# Mutating an antibody Fv against a PilZ domain-containing protein

The target was a PilZ domain-containing protein from Polyangiaceae, possibly a single domain of it. The binding site spanned strands and loops and was rich in arginine.

Target sequence: MSYQGVERRRHRVYVTRNTEYHFRDSVCVAVRDRRSSSFRSAHLAHGLKLEGCIKIRPDGSEPSDTEPGIGDALFFLQPMSDGRPRQITTSRVERIDRPSKQDVMRYPSA

Starting Fv: VH: EVQLQQSGPELVKPGASVKISCKASGYTFSNDELHWVKQSHGKSLEWVGYTDLLDGYTGYNQKFKSKATLTLDNSSRTAYMELRSLTSEDSAVYYCVRDNDGIEVEGFDYWGQGTTLTVSS VL: DIKMTQSPSSMYASLGERVTITCKASQGISNYLSWFQQKPGKSPKTLIYRASNLADGVPSRFSGSGSGQDYSLTISSLEYEDMGIYYCLQDYSWPLTFGAGTKLELK

Here is the predicted structure of the unmutated complex.
């Protein structure tokens, strides 16, 4: 059986209210806006490594280097020229999926 | 405490341009969208477009794409809407509103106070 | 564009009365619907998000319901402070579109 374009075990999708963050391993390779049904041509998270998540509790929020779960925010670090990476967080993950074969084949080229 | 503070009312002549500001303050960093909504003369509200406060990405209602330009000064967390080639049909109250892509409430959760634009001959 | 048809356009109601306002989308919007209240001279205030969730600080007499194309806002027992104009909004797809509003006045 061929696995061309069907490496879904390496792919994960974290879905927030408005946005789908598509990953290969730990790197965000595509971002889709739910409201347009289109992959964005540019997004700040595109090409960034998932550094972990923000655990959100009634008594506070804390970063974690564990794999994100439902209710967590995604966490990235953007390299900056001054050597202090910019922290990027998303809204809460509502759903975690594997992408369809069609989705993986339609990811914007790197 | 979340606040969206808009610039004050504008009285302008037809054919001019105007730039309305909306400053976001009072909340922790998160990925937010700032939307613009037009309300004219008891008519229904109309969505103009949005700016992603994280990276300045903008989206427009096609109806407003030739009328409005949305920009962001990220250092001051101030969004701008420029309206050009003004006519009396542009007279309205313009709101900025946050789409909460953060931790708590979903969708439009906080509205600016509105900016009244009057275009008079 | 998704058209949001809001009914009625205006109504009179008495204190303590149960009030229902409806909003019909021209296609299914999967509960991506919000309700807002606007009082004269004021900004809109969010009442309901995701069709049925009550926003913070909104009295429990407000509730939202519906699915698919058909949505309702209900005030279980009308109070004087509830007078104003009510709007629905779909954020299922671009462009975002509002209903035309319902003006609620004291009888």
């Amino acid at each position: 059986m061929s696995y061309q374009g069907v490496e879904r075990r390496r792919h994960r999708v974290y879905v927030t209210r408005n946005t789908e963050y598509h990953f290969r391993d730990s790197v965000c390779v595509a971002v889709r806006d739910r409201r347009s049904s289109s992959f964005r041509s540019a997004h700040l998270a595109h090409g960034l490594k998932l550094e972990g998540c923000i655990k959100i509790r009634p008594d506070g929020s804390e970063p974690s280097d564990t794999e994100p779960g439902i209710g967590d925010a995604l966490f990235f670090l953007q390299p900056m020229s001054d050597g202090r990476p910019r922290q990027i967080t998303t809204s809460r993950v509502e759903r975690i999926d594997r992408p369809s074969k069609q989705d993986v084949m339609r990811y914007p080229s790197a | 405490e979340v606040q969206l503070q808009q610039s004050g009312p504008e009285l302008v002549k037809p054919g001019a341009s105007v730039k309305i500001s909306c400053k976001a303050s009072g909340y922790t960093f998160s990925n937010d969208e700032l939307h613009w909504v037009k309300q004219s003369h008891g008519k229904s509200l109309e969505w103009v477009g949005y700016t992603d406060l994280l990276d300045g990405y903008t989206g427009y209602n096609q109806k407003f794409k030739s009328k409005a330009t949305l920009t962001l000064d990220n250092s001051s967390r101030t969004a701008y809407m420029e309206l050009r080639s003004l006519t009396s049909e542009d007279s309205a109250v313009y709101y900025c509103v946050r789409d909460n892509d953060g931790i708590e409430v979903e969708g439009f959760d906080y509205w600016g106070q509105g900016t009244t634009l009057t275009v008079s001959s | 564009d998704i058209k949001m048809t809001q009914s009625p356009s205006s109504m009179y109601a008495s204190l303590g009365e149960r009030v229902t306002i409806t909003c019909k989308a021209s296609q299914g919007i999967s509960n991506y619907l919000s309700w807002f209240q606007q009082k004269p001279g004021k900004s809109p205030k969010t009442l309901i998000y995701r069709a049925s969730n009550l926003a913070d600080g909104v009295p429990s007499r407000f509730s939202g319901s519906g699915s698919g194309q058909d949505y309702s806002l209900t005030i279980s027992s009308l109070e004087y402070e509830d007078m104003g104009i009510y709007y629905c909004l779909q954020d299922y797809s671009w462009p975002l579109t509002f209903g035309a509003g319902t003006k609620l006045e004291l009888k």

All the structures and binding outcomes described here came from computation, and none was measured. Residues are numbered sequentially along each chain, not by an antibody scheme, and antibody residues are labelled heavy or light.

In the starting model, acidic antibody side chains paired with target Arg17, Arg35 and Arg40, while heavy Leu54 and Ile103 made hydrophobic contacts.

## Light W94F

Light Trp94, in CDR-L3, lay against target Arg35 and Ser36 and shared a main-chain hydrogen bond with Arg35. With phenylalanine there, the mutant was predicted to bind more tightly and became the best design so far.

The smaller ring kept those contacts and perhaps fitted the loop more easily. Elsewhere, heavy Ser30 gained a hydrogen bond to the backbone of target Thr89, and heavy Asp101 lost its main-chain bond to target Ser91.

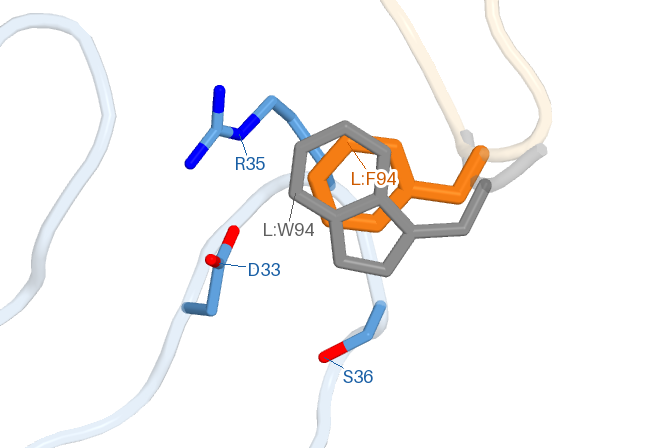
Light W94F beside target Asp33, Arg35 and Ser36, with the old side chain gray, the new one orange and target residues blue. In every panel, a dashed line is a polar contact in that particular model; the description keeps to bonds found in a majority of the models.

## Heavy S30T/G107P and light D91F/F94K

Heavy Ser30 bonded to target Thr89, and heavy Gly107 grazed target Arg17. Light Asp91 formed a salt bridge with that arginine and a backbone hydrogen bond with target Arg34, while light Phe94 covered target Arg35 and Ser36. Replacing all four gave far weaker predicted binding, and the mutant was discarded.

It could not be placed reliably on the target. Removing an acid and adding a lysine near arginines was plausibly unfavorable, but no single mutation could be blamed.

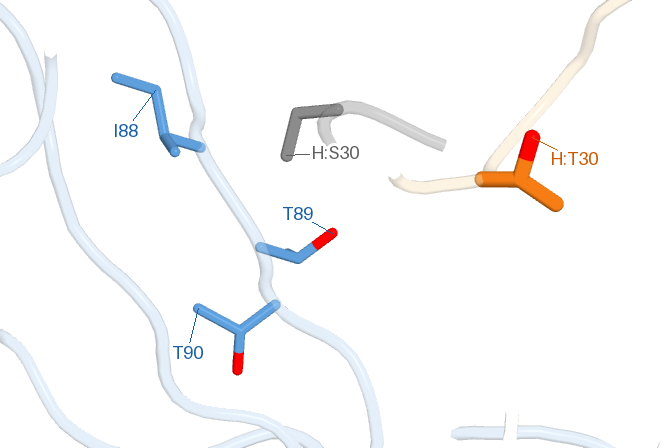
Heavy S30T, laid onto the earlier pose, near target Ile88, Thr89 and Thr90.

## Heavy F29A

Heavy Phe29, in CDR-H1, had no lasting contact with the target. The alanine mutant was predicted to bind about as tightly as the best design so far and was not kept.

Alanine made no steady contact either, which probably explained the indifference, although light Tyr32 lost a contact with target Arg17.

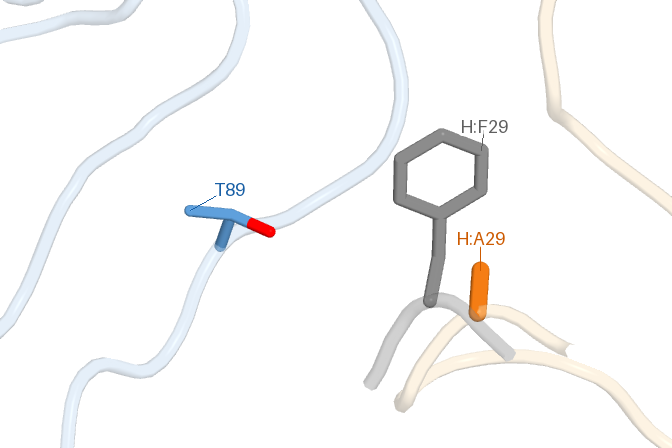
Heavy F29A, shown with target Thr89.

## Heavy N31H

Heavy Asn31, also in CDR-H1, hydrogen-bonded to target Ser91. Histidine tightened predicted binding, and the mutation was carried forward.

The new ring rested on target Thr90 and Ser91, and heavy Leu54 picked up contact with target Ile88. Broader packing apparently outweighed the lost hydrogen bond.

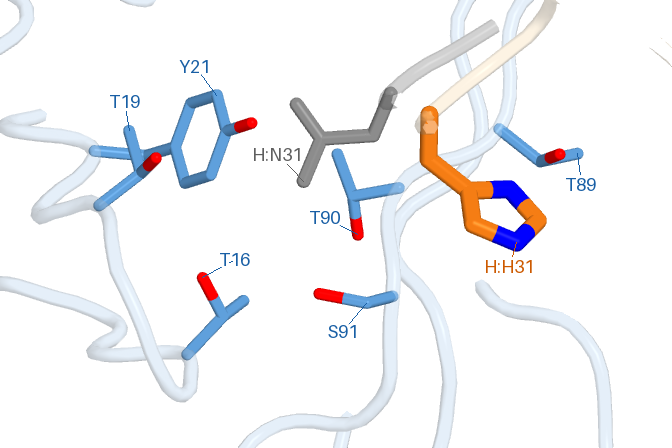
Heavy N31H near target Thr89, Thr90 and Ser91.

## Heavy E33W/L54V/Y57F and light D91Q

Heavy Glu33 paired with target Arg35, close to target Asp33. Heavy Leu54 touched target Leu44, Arg86 and Ile88, heavy Tyr57 lay against target Arg40, and light Asp91 held target Arg17 and Arg34. The combined mutant was predicted to bind far more weakly and was dropped.

No dependable binding geometry emerged. The loss of acidic partners for the arginines was a likely contributor, though inseparable from the changes in shape.

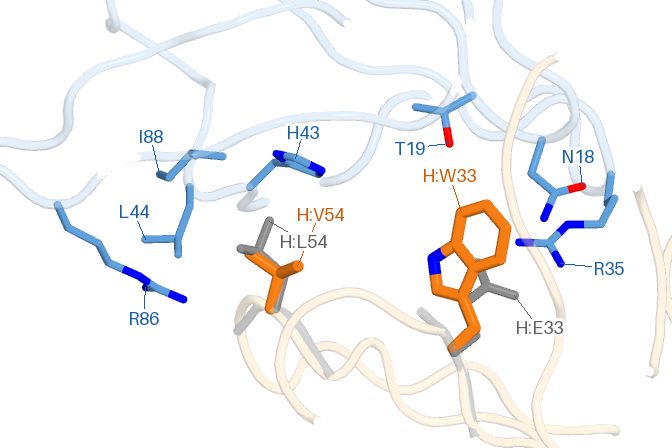
Heavy E33W/L54V, laid onto the earlier pose, with target Arg35, Leu44 and Ile88.

## Heavy D101F

Heavy Asp101, in CDR-H3, touched target Arg17 and hydrogen-bonded to target Ser91, but sat near the like charge of target Glu94. Phenylalanine made predicted binding much weaker, so aspartate stayed.

The ring lay against target Asn18 and Ser91 without the hydrogen bond. Target Arg17 gained a salt bridge to heavy Asp99 but lost contact with light Tyr32. A bulky nonpolar group probably suited these polar surroundings poorly.

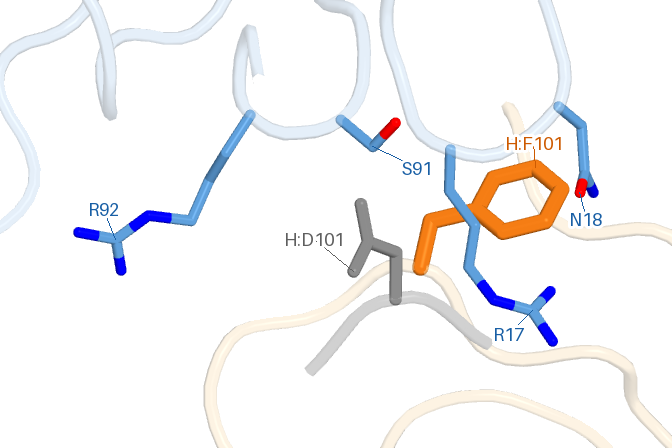
Heavy D101F among target Arg17, Asn18, Ser91 and Arg92.

## Heavy D101N

The same aspartate, beside target Arg17 and Ser91, was next changed to its neutral counterpart, asparagine. Predicted binding was essentially unchanged, and the best design so far stood.

Heavy Asn101 hydrogen-bonded to target Asn18, heavy Ile103 gained a backbone bond with target Arg92, and light Tyr32 lost contact with target Arg17. Small size and polarity seemed to matter more here than negative charge.

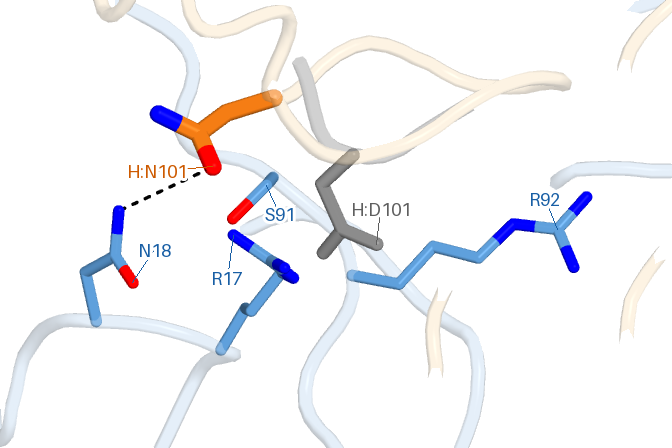
Heavy D101N among target Arg17, Asn18, Ser91 and Arg92.

## Heavy Y57S

Heavy Tyr57, in CDR-H2, rested against target Arg40. The serine mutant was predicted to bind more weakly and was set aside.

Serine hydrogen-bonded to that arginine, but packing was lost between heavy Leu54 and target Ile88, and between light Phe94 and target Ser36. An aromatic ring offers arginine a broad face, which a small hydroxyl group apparently could not replace.

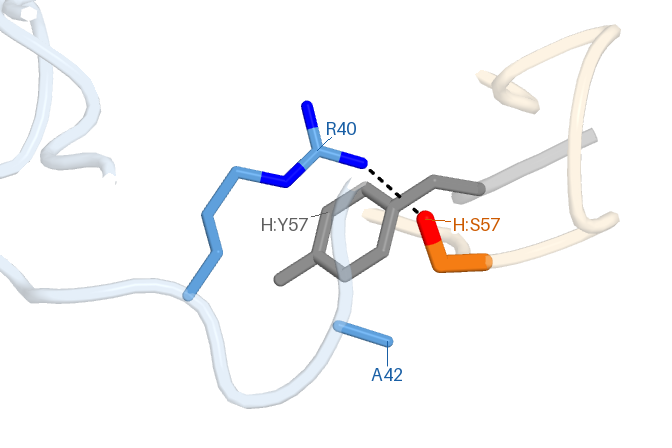
Heavy Y57S beside target Arg40 and Ala42.

## Heavy D52E/D99E/D101N/E104G

Heavy Asp52 paired with target Arg40, and heavy Asp99 engaged target Arg35 and Asn18. Heavy Asp101 touched target Arg17 and Ser91, whereas heavy Glu104 had no steady partner. This mutant was predicted to bind more tightly, and all four mutations entered the best design so far.

Heavy Glu52 kept its salt bridge, and heavy Glu99 added one to target Arg17 while retaining the earlier partners. Heavy Asn101 bonded to target Asn18 and, through the backbone, Ser91. Heavy Gly104 made no lasting contact. Glutamate's longer reach at position 99 offered an explanation, but this mutant alone could not establish it.

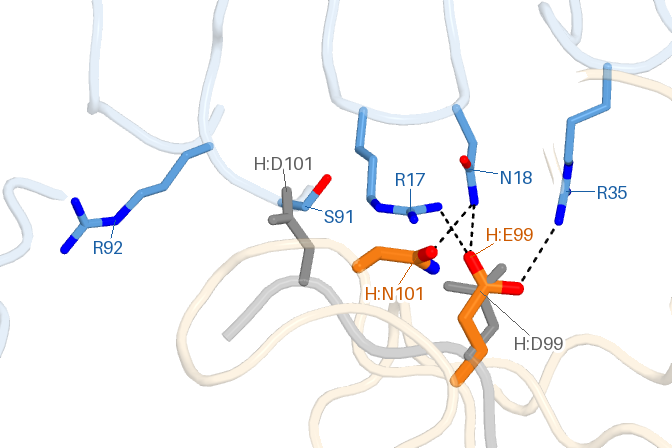
Heavy D99E/D101N with target Arg17, Asn18, Arg35 and Ser91.

## Heavy E99D

Heavy Glu99, which linked target Arg17, Asn18 and Arg35, was returned to aspartate. The reversal weakened predicted binding, so glutamate was retained.

Only the salt bridge to target Arg35 survived. Because the charge was unchanged, the comparison isolated side-chain length: the extra methylene probably let one carboxylate serve both arginines.

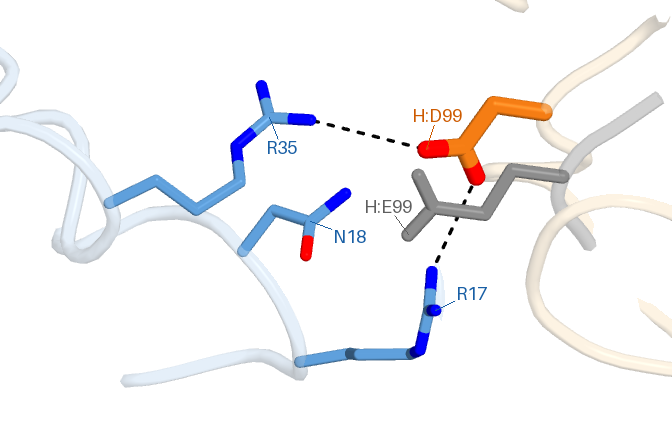
Heavy E99D with target Arg17, Asn18 and Arg35.

## Light F94E

Light Phe94, lying against target Arg35 and Ser36, was replaced by glutamate. The mutant was predicted to bind far more weakly and went no further.

The antibody shifted on the target, and the glutamate touched target Arg8 instead. Since tryptophan and phenylalanine both supported the earlier arrangement, this position appeared to need aromatic packing more than a complementary charge.

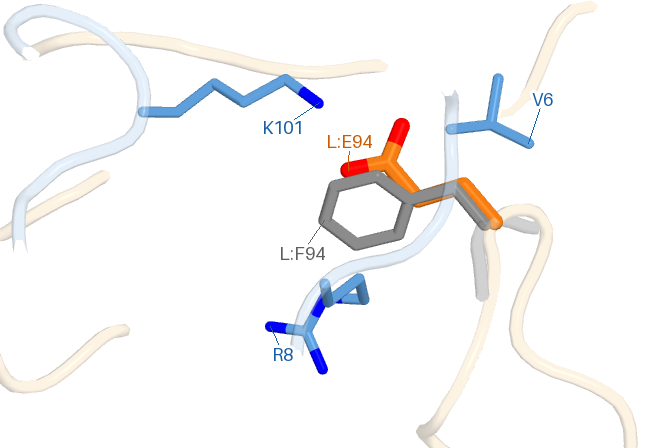
Light F94E, with the old binder laid onto the new pose, near target Val6, Arg8 and Lys101.

## Heavy N101R

Heavy Asn101 bonded to target Asn18 and Ser91. Weaker binding was predicted with arginine in its place, and the mutation was not adopted.

The hydrogen bonds disappeared, and the new positive charge lay near target Arg35. Repulsion and bulk were both plausible causes, consistent with a preference for small polar residues here.

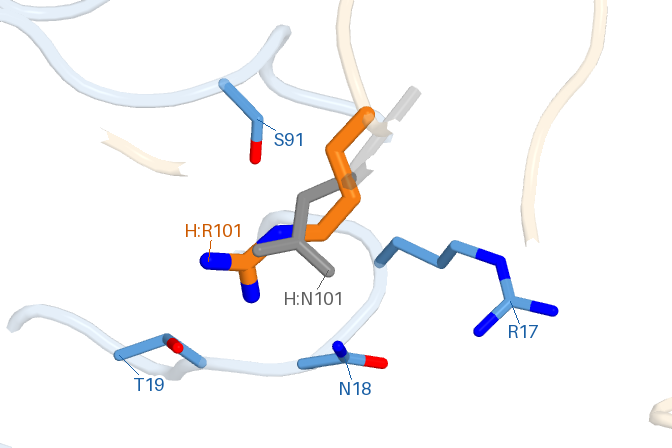
Heavy N101R near target Arg17, Asn18, Thr19 and Ser91.

## Heavy G107Y

Heavy Gly107, in CDR-H3, only brushed target Arg17. The tyrosine mutant was predicted to bind much more weakly, leaving glycine in place.

The modelled complex was too uncertain for contacts to explain why. There may have been no room for a ring, or the loop may have needed glycine's backbone freedom. Glycine was also lost in the earlier mutant containing heavy G107P.

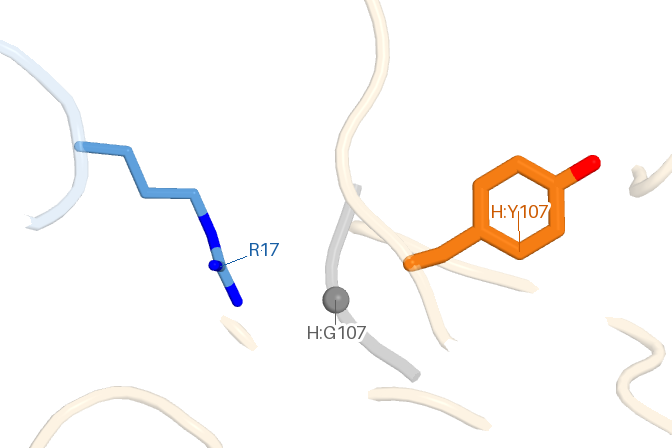
Heavy G107Y beside target Arg17.

## Light R50Y

Light Arg50, in CDR-L2, formed a salt bridge with target Glu94 but also lay near the positive target Arg17. Exchanging it for tyrosine weakened predicted binding, and arginine was kept.

Tyrosine found no steady partner. The salt bridge was apparently worth more than any relief from repulsion.

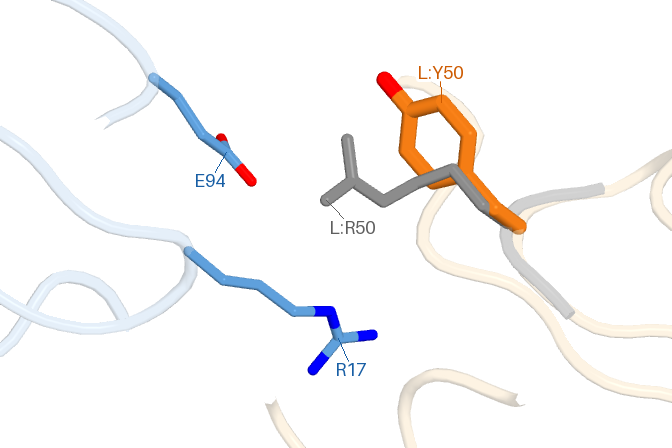
Light R50Y with target Arg17 and Glu94.

## Heavy H31V/Y50K/G102R and light D91G

Heavy His31 rested on target Thr90 and Ser91. Heavy Tyr50 lightly touched target Asp33 and Arg35, heavy Gly102 skimmed target Ser91, and light Asp91 held target Arg17 and Arg34. With all four replaced, the mutant was predicted to bind far more weakly and was rejected.

Its position on the target was unresolved. Adding positive charges and removing an acid probably worked against this basic site, although the individual effects remained unknown.

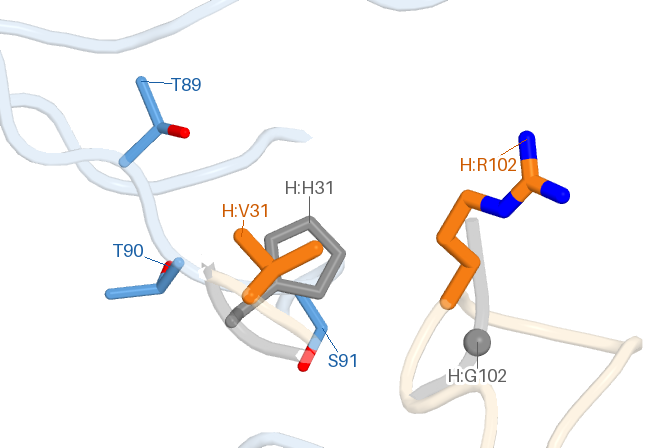
Heavy H31V/G102R, laid onto the earlier pose, near target Thr89, Thr90 and Ser91.

## The final design

The best design overall carried heavy N31H/D52E/D99E/D101N/E104G and light W94F. It was predicted to bind far more tightly than the starting Fv, with moderate confidence in the modelled interface.

Final Fv: VH: EVQLQQSGPELVKPGASVKISCKASGYTFSHDELHWVKQSHGKSLEWVGYTELLDGYTGYNQKFKSKATLTLDNSSRTAYMELRSLTSEDSAVYYCVRENNGIGVEGFDYWGQGTTLTVSS VL: DIKMTQSPSSMYASLGERVTITCKASQGISNYLSWFQQKPGKSPKTLIYRASNLADGVPSRFSGSGSGQDYSLTISSLEYEDMGIYYCLQDYSFPLTFGAGTKLELK

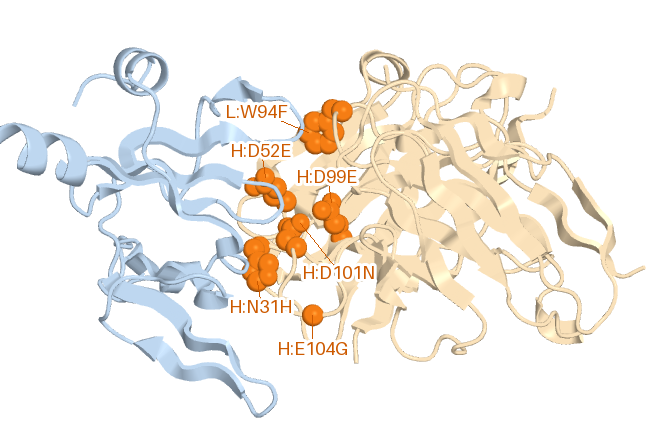
The final complex, with the target pale blue, the binder pale orange and side chains that differ from the start as orange spheres.

## What this target wants from a binder

The predictions favored acids placed within reach of the target's arginines. The clearest case was glutamate at heavy 99, spanning target Arg17 and Arg35. Heavy Glu33, Glu52 and Glu106 and light Asp91 completed the network, although none was tested alone. Light Arg50 supplied a useful opposite charge for target Glu94.

Around these charges, the predictions favored rings: phenylalanine at light 94, histidine at heavy 31 and tyrosine at heavy 57. In CDR-H3, they preferred aspartate or asparagine at heavy 101 and glycine at heavy 107.

They disfavored bulk at those two CDR-H3 positions, new positive charge near the target's arginines, and trading an aromatic contact for a small polar or acidic side chain, even with an arginine next to it.